Changing a minibinder against a Cytophagales thioredoxin

The target was thioredoxin from Cytophagales.

Target sequence: MPKKNPKEIITKGLDAVLVDFRADWCGPCQTMDPIIEEVLDGLGGKIKLLKLNIDKHPQMAQQFAVRSIPHYILFKKGKILWRKGGILPKRELEKALKGFV

Starting binder sequence: GRNYMVIDFDEDAMLENEERGEQFEELMEEMREAFEEYLASLEDDDDDDDDDDDAAALAETARIMQALFDMYDEYRELRERRGLRRLRRQ

The predicted pose of the binder on its target:
Amino acid sequence: MPKKNPKEIITKGLDAVLVDFRADWCGPCQTMDPIIEEVLDGLGGKIKLLKLNIDKHPQMAQQFAVRSIPHYILFKKGKILWRKGGILPKRELEKALKGFV
Amino acid sequence: GRNYMVIDFDEDAMLENEERGEQFEELMEEMREAFEEYLASLEDDDDDDDDDDDAAALAETARIMQALFDMYDEYRELRERRGLRRLRRQ
């Protein structure tokens, strides 16, 4: 049994998660931080942000070595709806995420 | 201010701050349950039309999600062992 009843409380508009795969050695990842903050604020809190520093997990760092970071995945209802490797302009990020909220 | 939820995974900070660790656990459990439901729907014979693109996308998705859940399982094991040691010492 799950710890809680997420259907009763959690499904209200917060059912999408943007996963941000990053590492401390990744300067472009840090460049995207303010862009992501602006976009997610503008979407009214409908997307949760999960920042994953893969440098602290050797298995994950191997899977996402330098060619995969930054990497962004929009996860909703068990499915990846959008993903992007590399940096992108604010407007492109807005357009990609807005369709799924 | 910020009007969206942010979980910044920092294993050391989450082990020392139970509230942050609980937020991370809640999110990862929700993602895992949703992903498992999605996979179950595909294992039925009526999944997403059996497109070739879907199979390749599913394989990549599964690899990424498995890596996330392996990291999460590792963290949960550390957190539970740390919690058990504290309880037994008290």
């Amino acid at each position: 049994m799950p710890k809680k009843n997420p259907k009763e409380i959690i499904t209200k508009g917060l059912d999408a998660v943007l996963v941000d795969f990053r590492a401390d050695w990744c300067g472009p990842c840090q460049t995207m931080d303010p862009i992501i903050e602006e976009v997610l604020d503008g979407l009214g809190g409908k997307i949760k942000l999960l920042k994953l520093n893969i440098d602290k997990h050797p298995q994950m760092a191997q899977q996402f070595a330098v060619r995969s970071i930054p990497h962004y995945i929009l996860f909703k209802k068990g499915k990846i709806l959008w993903r992007k490797g590399g940096i992108l302009p604010k407007r492109e990020l807005e357009k990609a995420l807005k369709g799924f909220v | 201010g910020r009007n969206y939820m942010v979980i910044d995974f920092d294993e050391d900070a989450m082990l020392e701050n139970e509230e942050r660790g609980e937020q991370f656990e809640e999110l990862m459990e929700e993602m895992r349950e949703a992903f498992e439901e999605y996979l179950a729907s595909l294992e039925d014979d009526d999944d997403d039309d059996d497109d070739d693109d879907d199979a390749a996308a599913l394989a990549e998705t599964a690899r990424i999600m498995q890596a996330l859940f392996d990291m999460y399982d590792e963290y949960r094991e550390l957190r539970e062992r740390r919690g058990l040691r504290r309880l037994r010492r008290q």

All structures and binding outcomes here are model predictions, and experiments might show something different.

Trial 1 changed Met65 to Arg in the binder's third helix, and by the model the variant was much less likely to bind than its parent, the starting design. Methionine had rested against the target's Phe75 and Ile80, whereas arginine found no lasting partner. The binder's Ile64 also lost the target's Phe64, and its Met71 lost the target's His57. A charged group is costly to bury among nonpolar side chains, which probably explains the drop. The change was discarded.

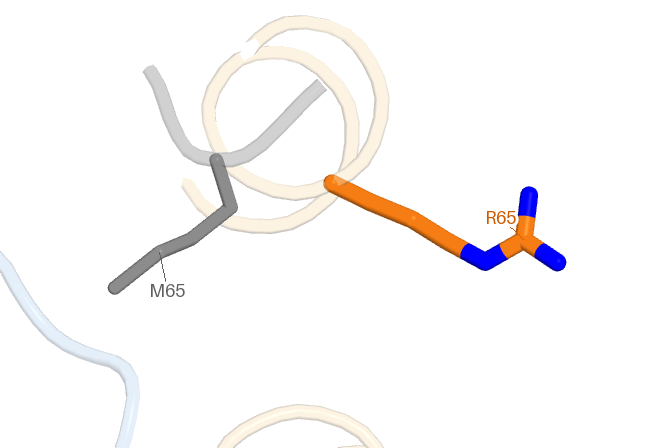
Met65 to Arg, with the old binder laid onto the new pose, the old side chain gray and the new one orange; target residues, blue in these close-ups, are too distant to be drawn here. Dashes in these pictures mark polar contacts in a single prediction; only those that persist from model to model count as bonds in the text.

Trial 2 changed Gly1 to Asn at the binder's tip and Glu11 to Ala in its first helix. The predicted chance of binding stayed about level. Both residues at position 1 only grazed the target's Asp41, and alanine gave up a faint contact with the target's His57. Neither position seemed to contribute much, and the parent was kept.

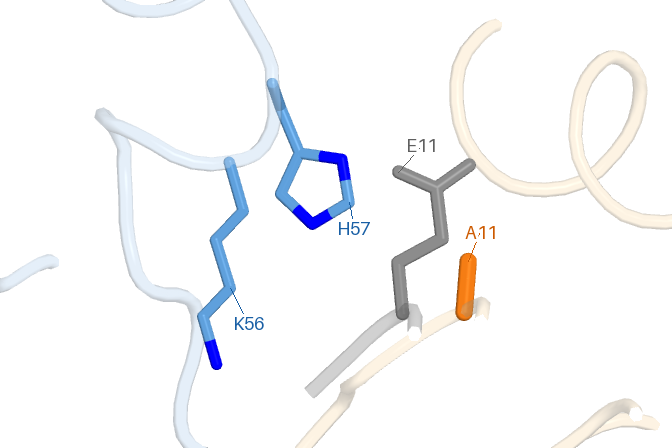
Glu11 to Ala, shown with the target's Lys56 and His57.

Trial 3 changed Phe24 to His in the binder's second helix, which made binding far less likely in the model. Phenylalanine had lain against Leu50 on a target strand, and histidine held no steady contact. Although both side chains are aromatic, histidine is smaller and more polar, so the result suggests that this spot needed a hydrophobic surface as well as a ring. The parent stayed.

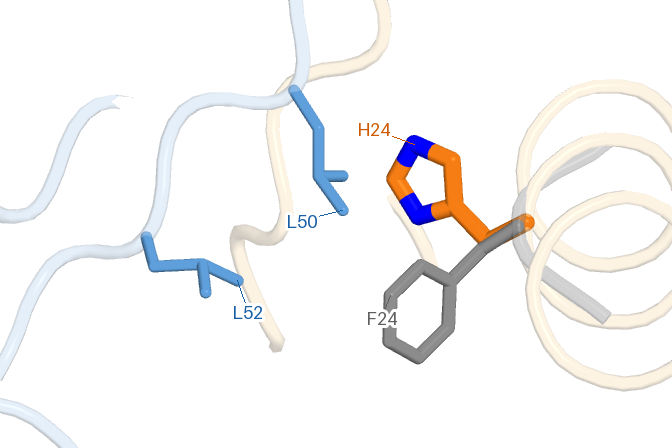
Phe24 to His, shown with the target's Leu50 and Leu52.

Trial 4 combined Asp10 to Gly in a binder loop, Glu11 to Arg in the first helix and Leu27 to Ala in the second. The model judged this variant much less likely to bind and could not place it confidently on the target. In the parent, Leu27 had covered the target's Val17 and Leu50, while Asp10 and Glu11 only brushed the target's Lys56 and His57, respectively. Shortening the leucine could have left a hydrophobic gap, but the loss of acidic groups near a lysine might also have mattered. The trial could not separate these effects, and all three changes were dropped.

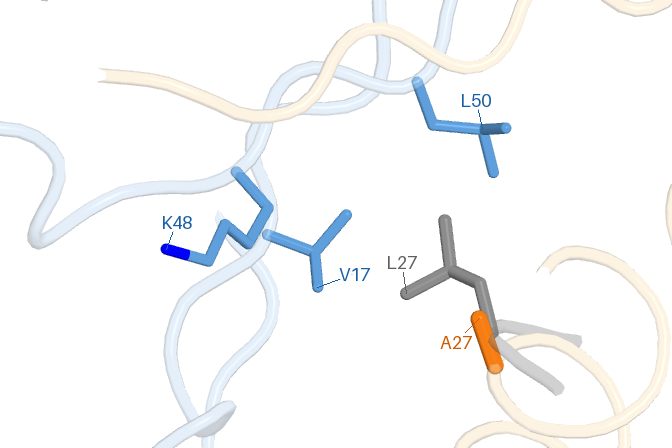
Leu27 to Ala, shown with the target's Val17, Lys48 and Leu50.

In trial 5, the binder's Gly1 went to Lys and Met31, in the second helix, went to Gly. Predicted binding became far less likely. Lysine skimmed the target's Asp41 just as glycine had. Position 31, however, lost its hold on the target's Val17 and Phe75, and a new contact between the binder's Val6 and the target's Lys51 did not compensate. Glycine offers no side chain and tends to destabilize helices, making it the likelier cause, though it was not tested alone. The parent was retained.

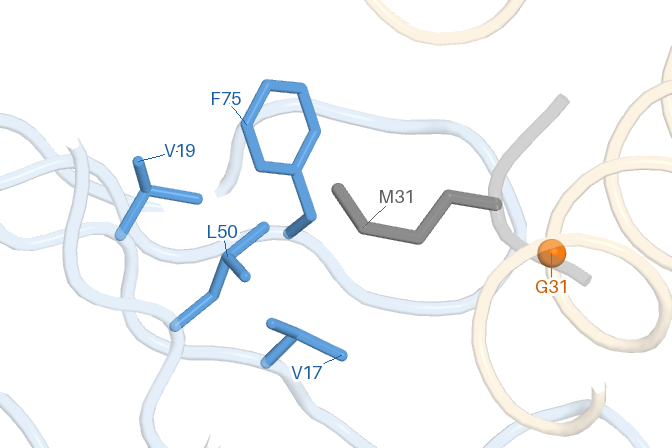
Met31 to Gly, shown with the target's Val17, Val19, Leu50 and Phe75.

Trial 6 changed Leu68 to Phe and Arg76 to Glu, both in the binder's third helix, leaving the design about as likely to bind, by the model. Leucine had touched the target's Leu52 and Met60, while phenylalanine reached Val19, Leu50, Phe64 and Phe75 instead. The binder's Ile64 shifted from the target's Ile73 to Phe75, and its Met71 lost the target's His57. Position 76 had no steady partner with either charge. The larger ring apparently exchanged one workable hydrophobic arrangement for another, and neither change was kept.

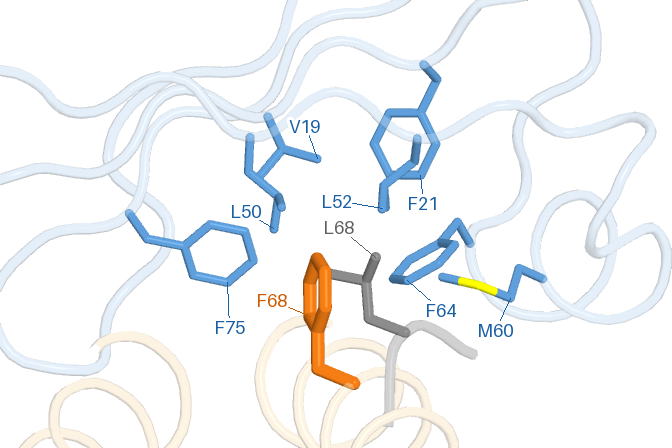
Leu68 to Phe, shown with target residues including Val19, Leu50, Leu52, Met60, Phe64 and Phe75.

Trial 7 changed Arg2 to His in the binder's opening loop, with no real effect on the modelled likelihood of binding. Each side chain made only glancing contact with the target's Asp41. Arginine can pair with aspartate, but it had formed no salt bridge here, so there was presumably little to lose. The parent stood.

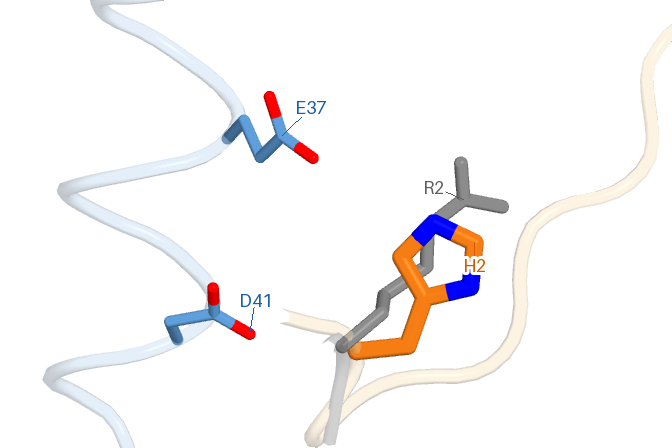
Arg2 to His, shown with the target's Glu37 and Asp41.

Trial 8 paired Met5 to Leu, just before the binder's strand, with Glu26 to Gln in its second helix. The model found binding neither more nor less likely. Like methionine, leucine leaned on the target's Lys48 and kept the backbone hydrogen bond to the target's Leu49. Such a bond uses main-chain atoms, so it can survive a side-chain swap. Position 26 stayed clear of the target, and the changes were not carried forward.

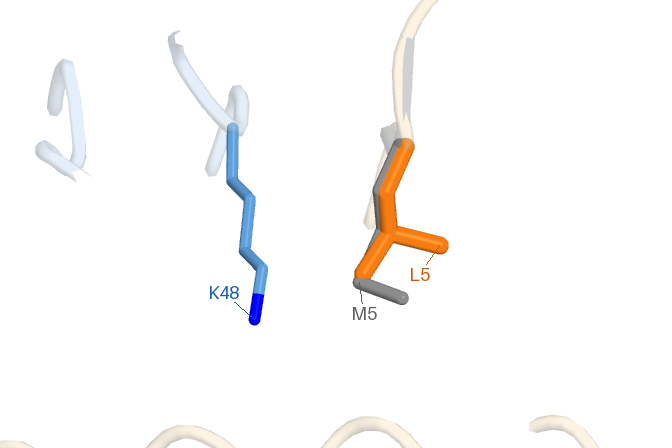
Met5 to Leu, shown with the target's Lys48.

Trial 9 changed Ile7 to Thr in the binder's strand, Leu27 to Met in its second helix and Met65 to Arg in its third. This design was much less likely to bind, according to the model, and had no reliable docked position. In the parent, Ile7 had made backbone hydrogen bonds with the target's Leu49 and Lys51 while its side chain met Leu50. The binder's Leu27 and Met65 had supplied further hydrophobic packing. Since Arg65 alone had caused a large drop in trial 1, the result said little about the other two changes. None was kept.

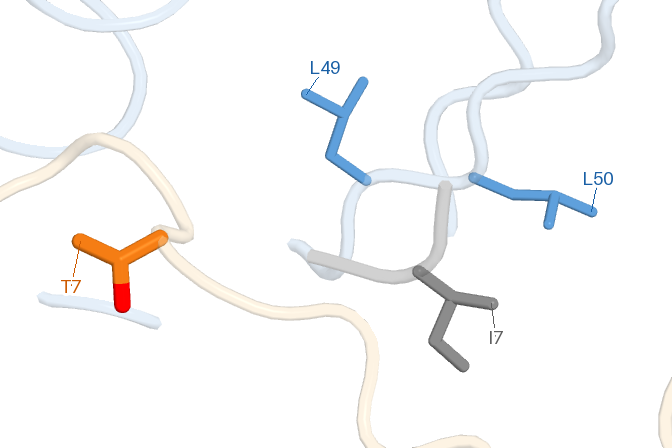
Ile7 to Thr, with the variant laid onto the earlier design's pose beside the target's Leu49 and Leu50.

Trial 10 changed Asn3 to Tyr in the binder's opening loop and Glu26 to Tyr in its second helix, and the model rated binding less likely. Tyr3 preserved the contacts with the target's Asp41 but lost asparagine's backbone hydrogen bond to Gly45 in a target loop. Tyr26 gained a contact with the target's Ile10, and the binder's Glu11 settled against the target's His57. The bulky ring at position 3 may have displaced the backbone, though either tyrosine could have been responsible. The parent remained.

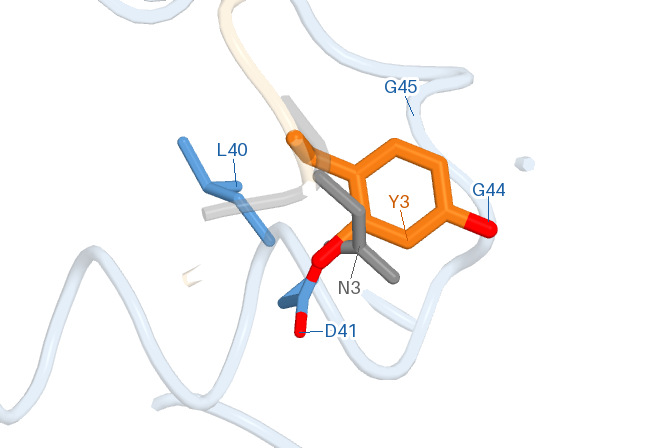
Asn3 to Tyr, shown with the target's Leu40, Asp41, Gly44 and Gly45.

Trial 11 changed Tyr4 to His in the same binder loop. The chance of binding, as computed, was about the same. Tyrosine had lain across Glu37, Leu40 and Asp41 of a target helix and reached Leu49 on the neighboring strand. Histidine lost Leu49 but formed hydrogen bonds to Glu37 and Asp41. This partly acidic site seemed to accept polar bonding in exchange for packing, unlike the site of the binder's Phe24. The parent kept its tyrosine.

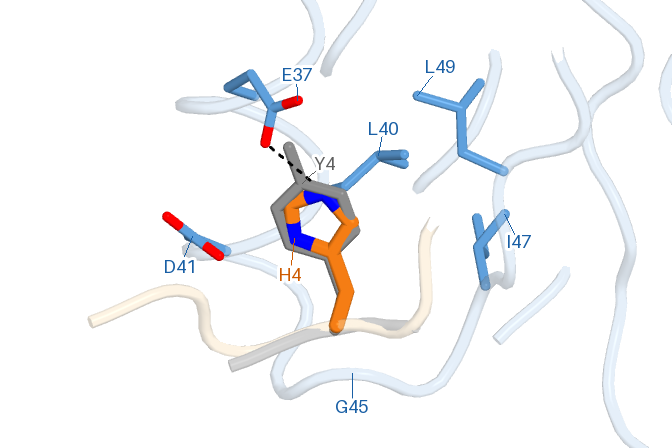
Tyr4 to His, shown with target residues including Glu37, Leu40, Asp41 and Leu49.

Trial 12 changed Met28 to Tyr in the binder's second helix, and the variant was about as likely to bind as the parent in the model. Methionine had scarcely reached the target's Leu50, and tyrosine made no steady contact. Elsewhere, the binder's Glu60 and Thr61 engaged the target's Ile80, and its Val6 met the target's Lys51, without evident benefit. Position 28 appeared peripheral, and the change was set aside.

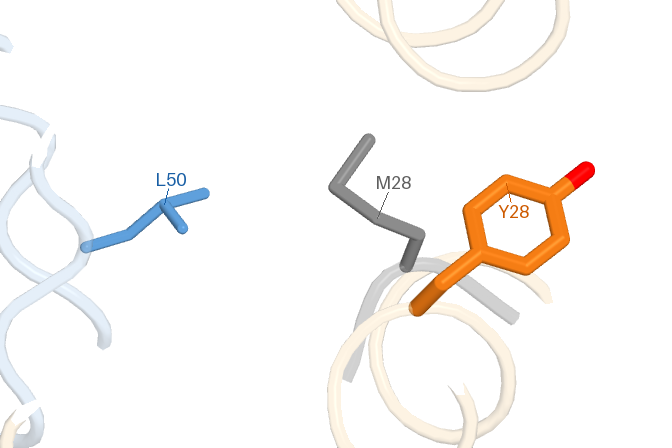
Met28 to Tyr, shown with the target's Leu50.

Trial 13 changed Ala34 to Arg and Phe35 to Tyr, neighbors in the binder's second helix. By the model, the design became more likely to bind. Alanine had touched the target's Lys77, whereas arginine stretched to Leu14 and Phe75. Tyrosine retained phenylalanine's contacts with the target's Phe75 and Gly78, and the binder's Asn3 added a hydrogen bond to the target's Asp41. Arginine's long carbon chain may have improved packing at the edge of the hydrophobic patch, but neither change was tested alone. Both were carried into the new parent.

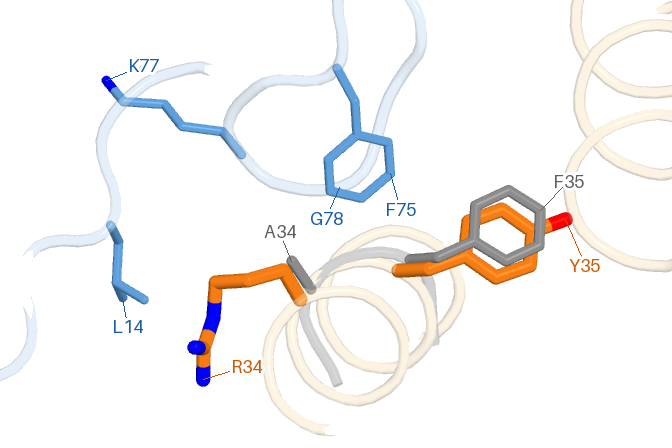
Ala34 to Arg and Phe35 to Tyr, shown with the target's Leu14, Phe75, Lys77 and Gly78.

Trial 14 changed Phe9 to Tyr, just after the binder's strand, along with Ala57 to Val and Ala67 to Pro in its third helix. Binding was again predicted to be more likely. Tyr9 kept the backbone hydrogen bond to the target's Lys51 and the packing on Leu52, and also touched His57. Val57 reached the target's Lys79, where alanine had no steady contact, and Pro67 sat against the target's Gln63 and Phe64, where alanine had only brushed Met60 and Phe64. The binder's Thr61 gained the target's Lys79 and a hydrogen bond to the Ile80 backbone, while its Arg34 and Tyr35 left the target's Phe75.

Slightly larger side chains may have filled gaps around the rim, although proline often disrupts helices and no single change could be credited. All three passed into the parent.

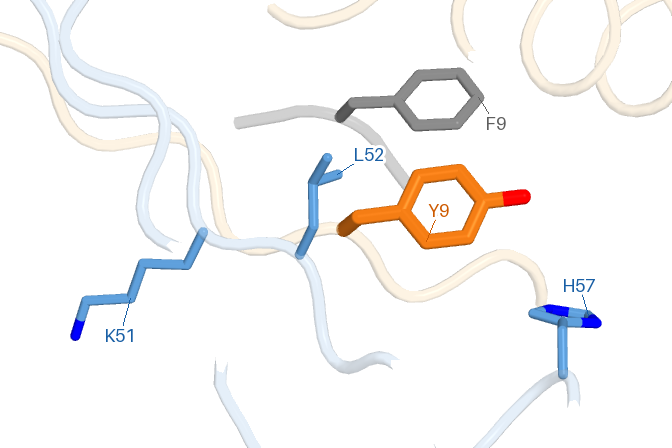
Phe9 to Tyr, shown with the target's Lys51, Leu52 and His57.

Trial 15 changed Asp53 to Glu in the binder's third helix, and the model found the result more likely to bind. Neither residue had a steady target contact. Elsewhere, the binder's Arg34 gained the target's Lys77 and its Ile64 moved from the target's Ile80 to Phe75, while its Leu68 and Met71 lost the target's Leu52 and Met60, respectively. These shifts did not clearly explain the gain. Glutamate generally favors helices more than aspartate does, so an effect on the binder's own fold was possible. This variant became the parent.

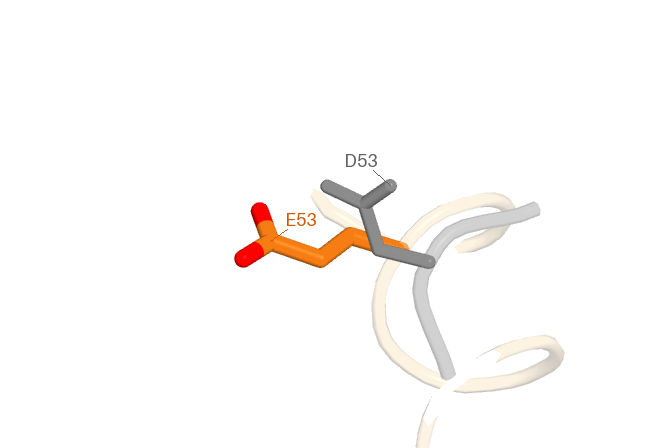
Asp53 to Glu, with no target residue close enough to be drawn.

Trial 16 changed the binder's Arg2 to Gln, Glu11 to Arg and Met65 to Ile, which left it less likely to bind in the model. Position 2 still grazed the target's Asp41, and position 11 had no steady partner before or after. Isoleucine kept the target's Phe75 but lost methionine's contact with Gly78. The binder's Tyr9 and Asp10 both let go of the target's Lys56, breaking the Asp10 salt bridge, though some packing was gained elsewhere. The branched isoleucine may have fitted less well, or Arg11 may have disfavored the nearby lysine. The parent was kept.

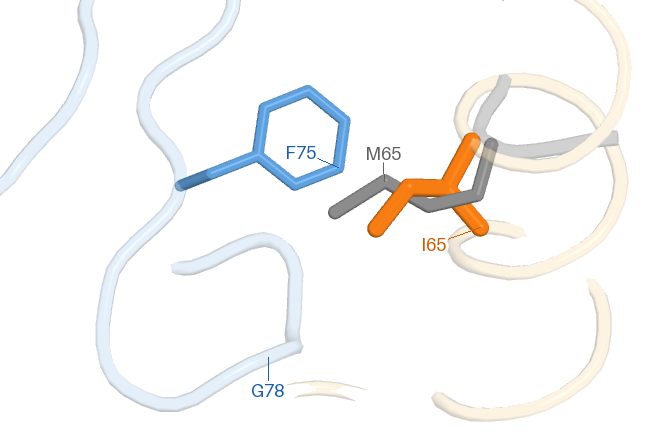
Met65 to Ile, shown with the target's Phe75 and Gly78.

Trial 17 changed Arg2 to Gly in the binder's opening loop and Tyr38 to His in its second helix. The modelled likelihood of binding fell sharply. Histidine still met the target's Gly78 and Lys79, as tyrosine had, while glycine lost the faint contact with the target's Asp41. The binder's Asn3 also lost its backbone hydrogen bond to that aspartate, and its Tyr9 and Asp10 no longer packed on the target's Lys56. Glycine may have loosened the loop, or the smaller ring may have covered its site less well, but the contacts did not settle which. Both changes were dropped.

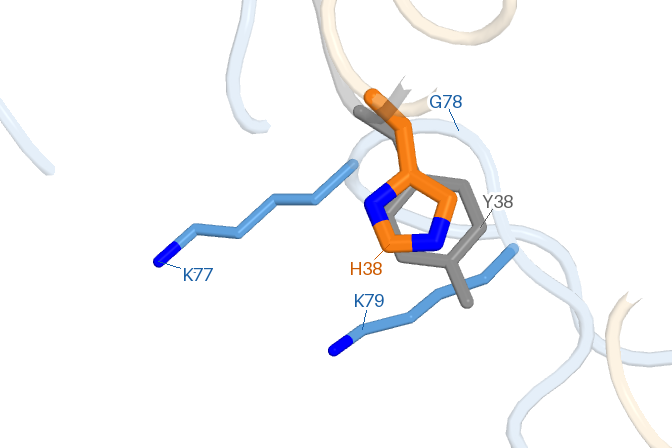
Tyr38 to His, shown with the target's Lys77, Gly78 and Lys79.

The best design was the one from trial 15, which the model placed confidently and judged far more likely to bind than the start. It carried Phe9 to Tyr, Ala34 to Arg, Phe35 to Tyr, Asp53 to Glu, Ala57 to Val and Ala67 to Pro.

Final binder sequence: GRNYMVIDYDEDAMLENEERGEQFEELMEEMRERYEEYLASLEDDDDDDDDDEDAAVLAETARIMQPLFDMYDEYRELRERRGLRRLRRQ

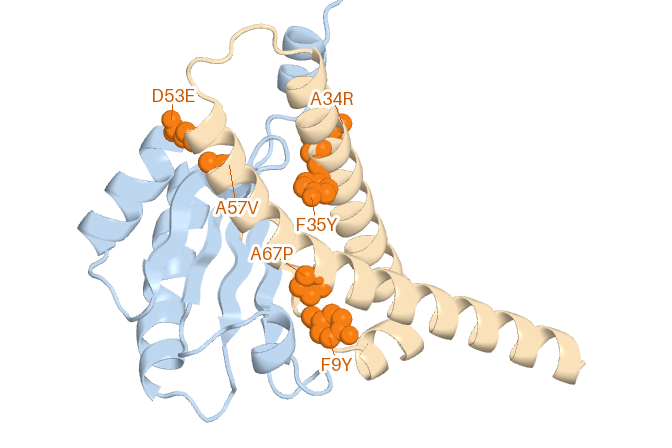
The whole final complex, with the target pale blue, the binder pale orange and the side chains that differ from the start as orange spheres.

Overall, the predictions favored a binder that paired its backbone with the target's Leu49 and Lys51, through positions 5, 7 and 9, and covered the adjoining hydrophobic surface. The clearest preferences were for Phe24 against the target's Leu50 and Met65 against its Phe75. Less direct evidence favored sizable nonpolar side chains at binder positions 27 and 31, over the target's Val17. The binder's Ile64 and Leu68 packed on the target's Phe64, and position 68 also tolerated phenylalanine.

Around the rim, the favored design kept Asn3 by the target's Asp41 and Gly45, Tyr38 by its Gly78 and Lys79, and the acidic Asp10 and Glu60 opposite its Lys56 and Arg83. The gains came with Arg34 and Tyr35 together, with Tyr9, Val57 and Pro67 together, and with Glu53 alone. Binder positions 4, 5 and 28 accepted the replacements tried. The predictions argued against putting charged or polar groups into the hydrophobic center and, more tentatively, against trimming its side chains to alanine or glycine or disturbing the binder's backbone bonds near the target's Asp41 and Gly45.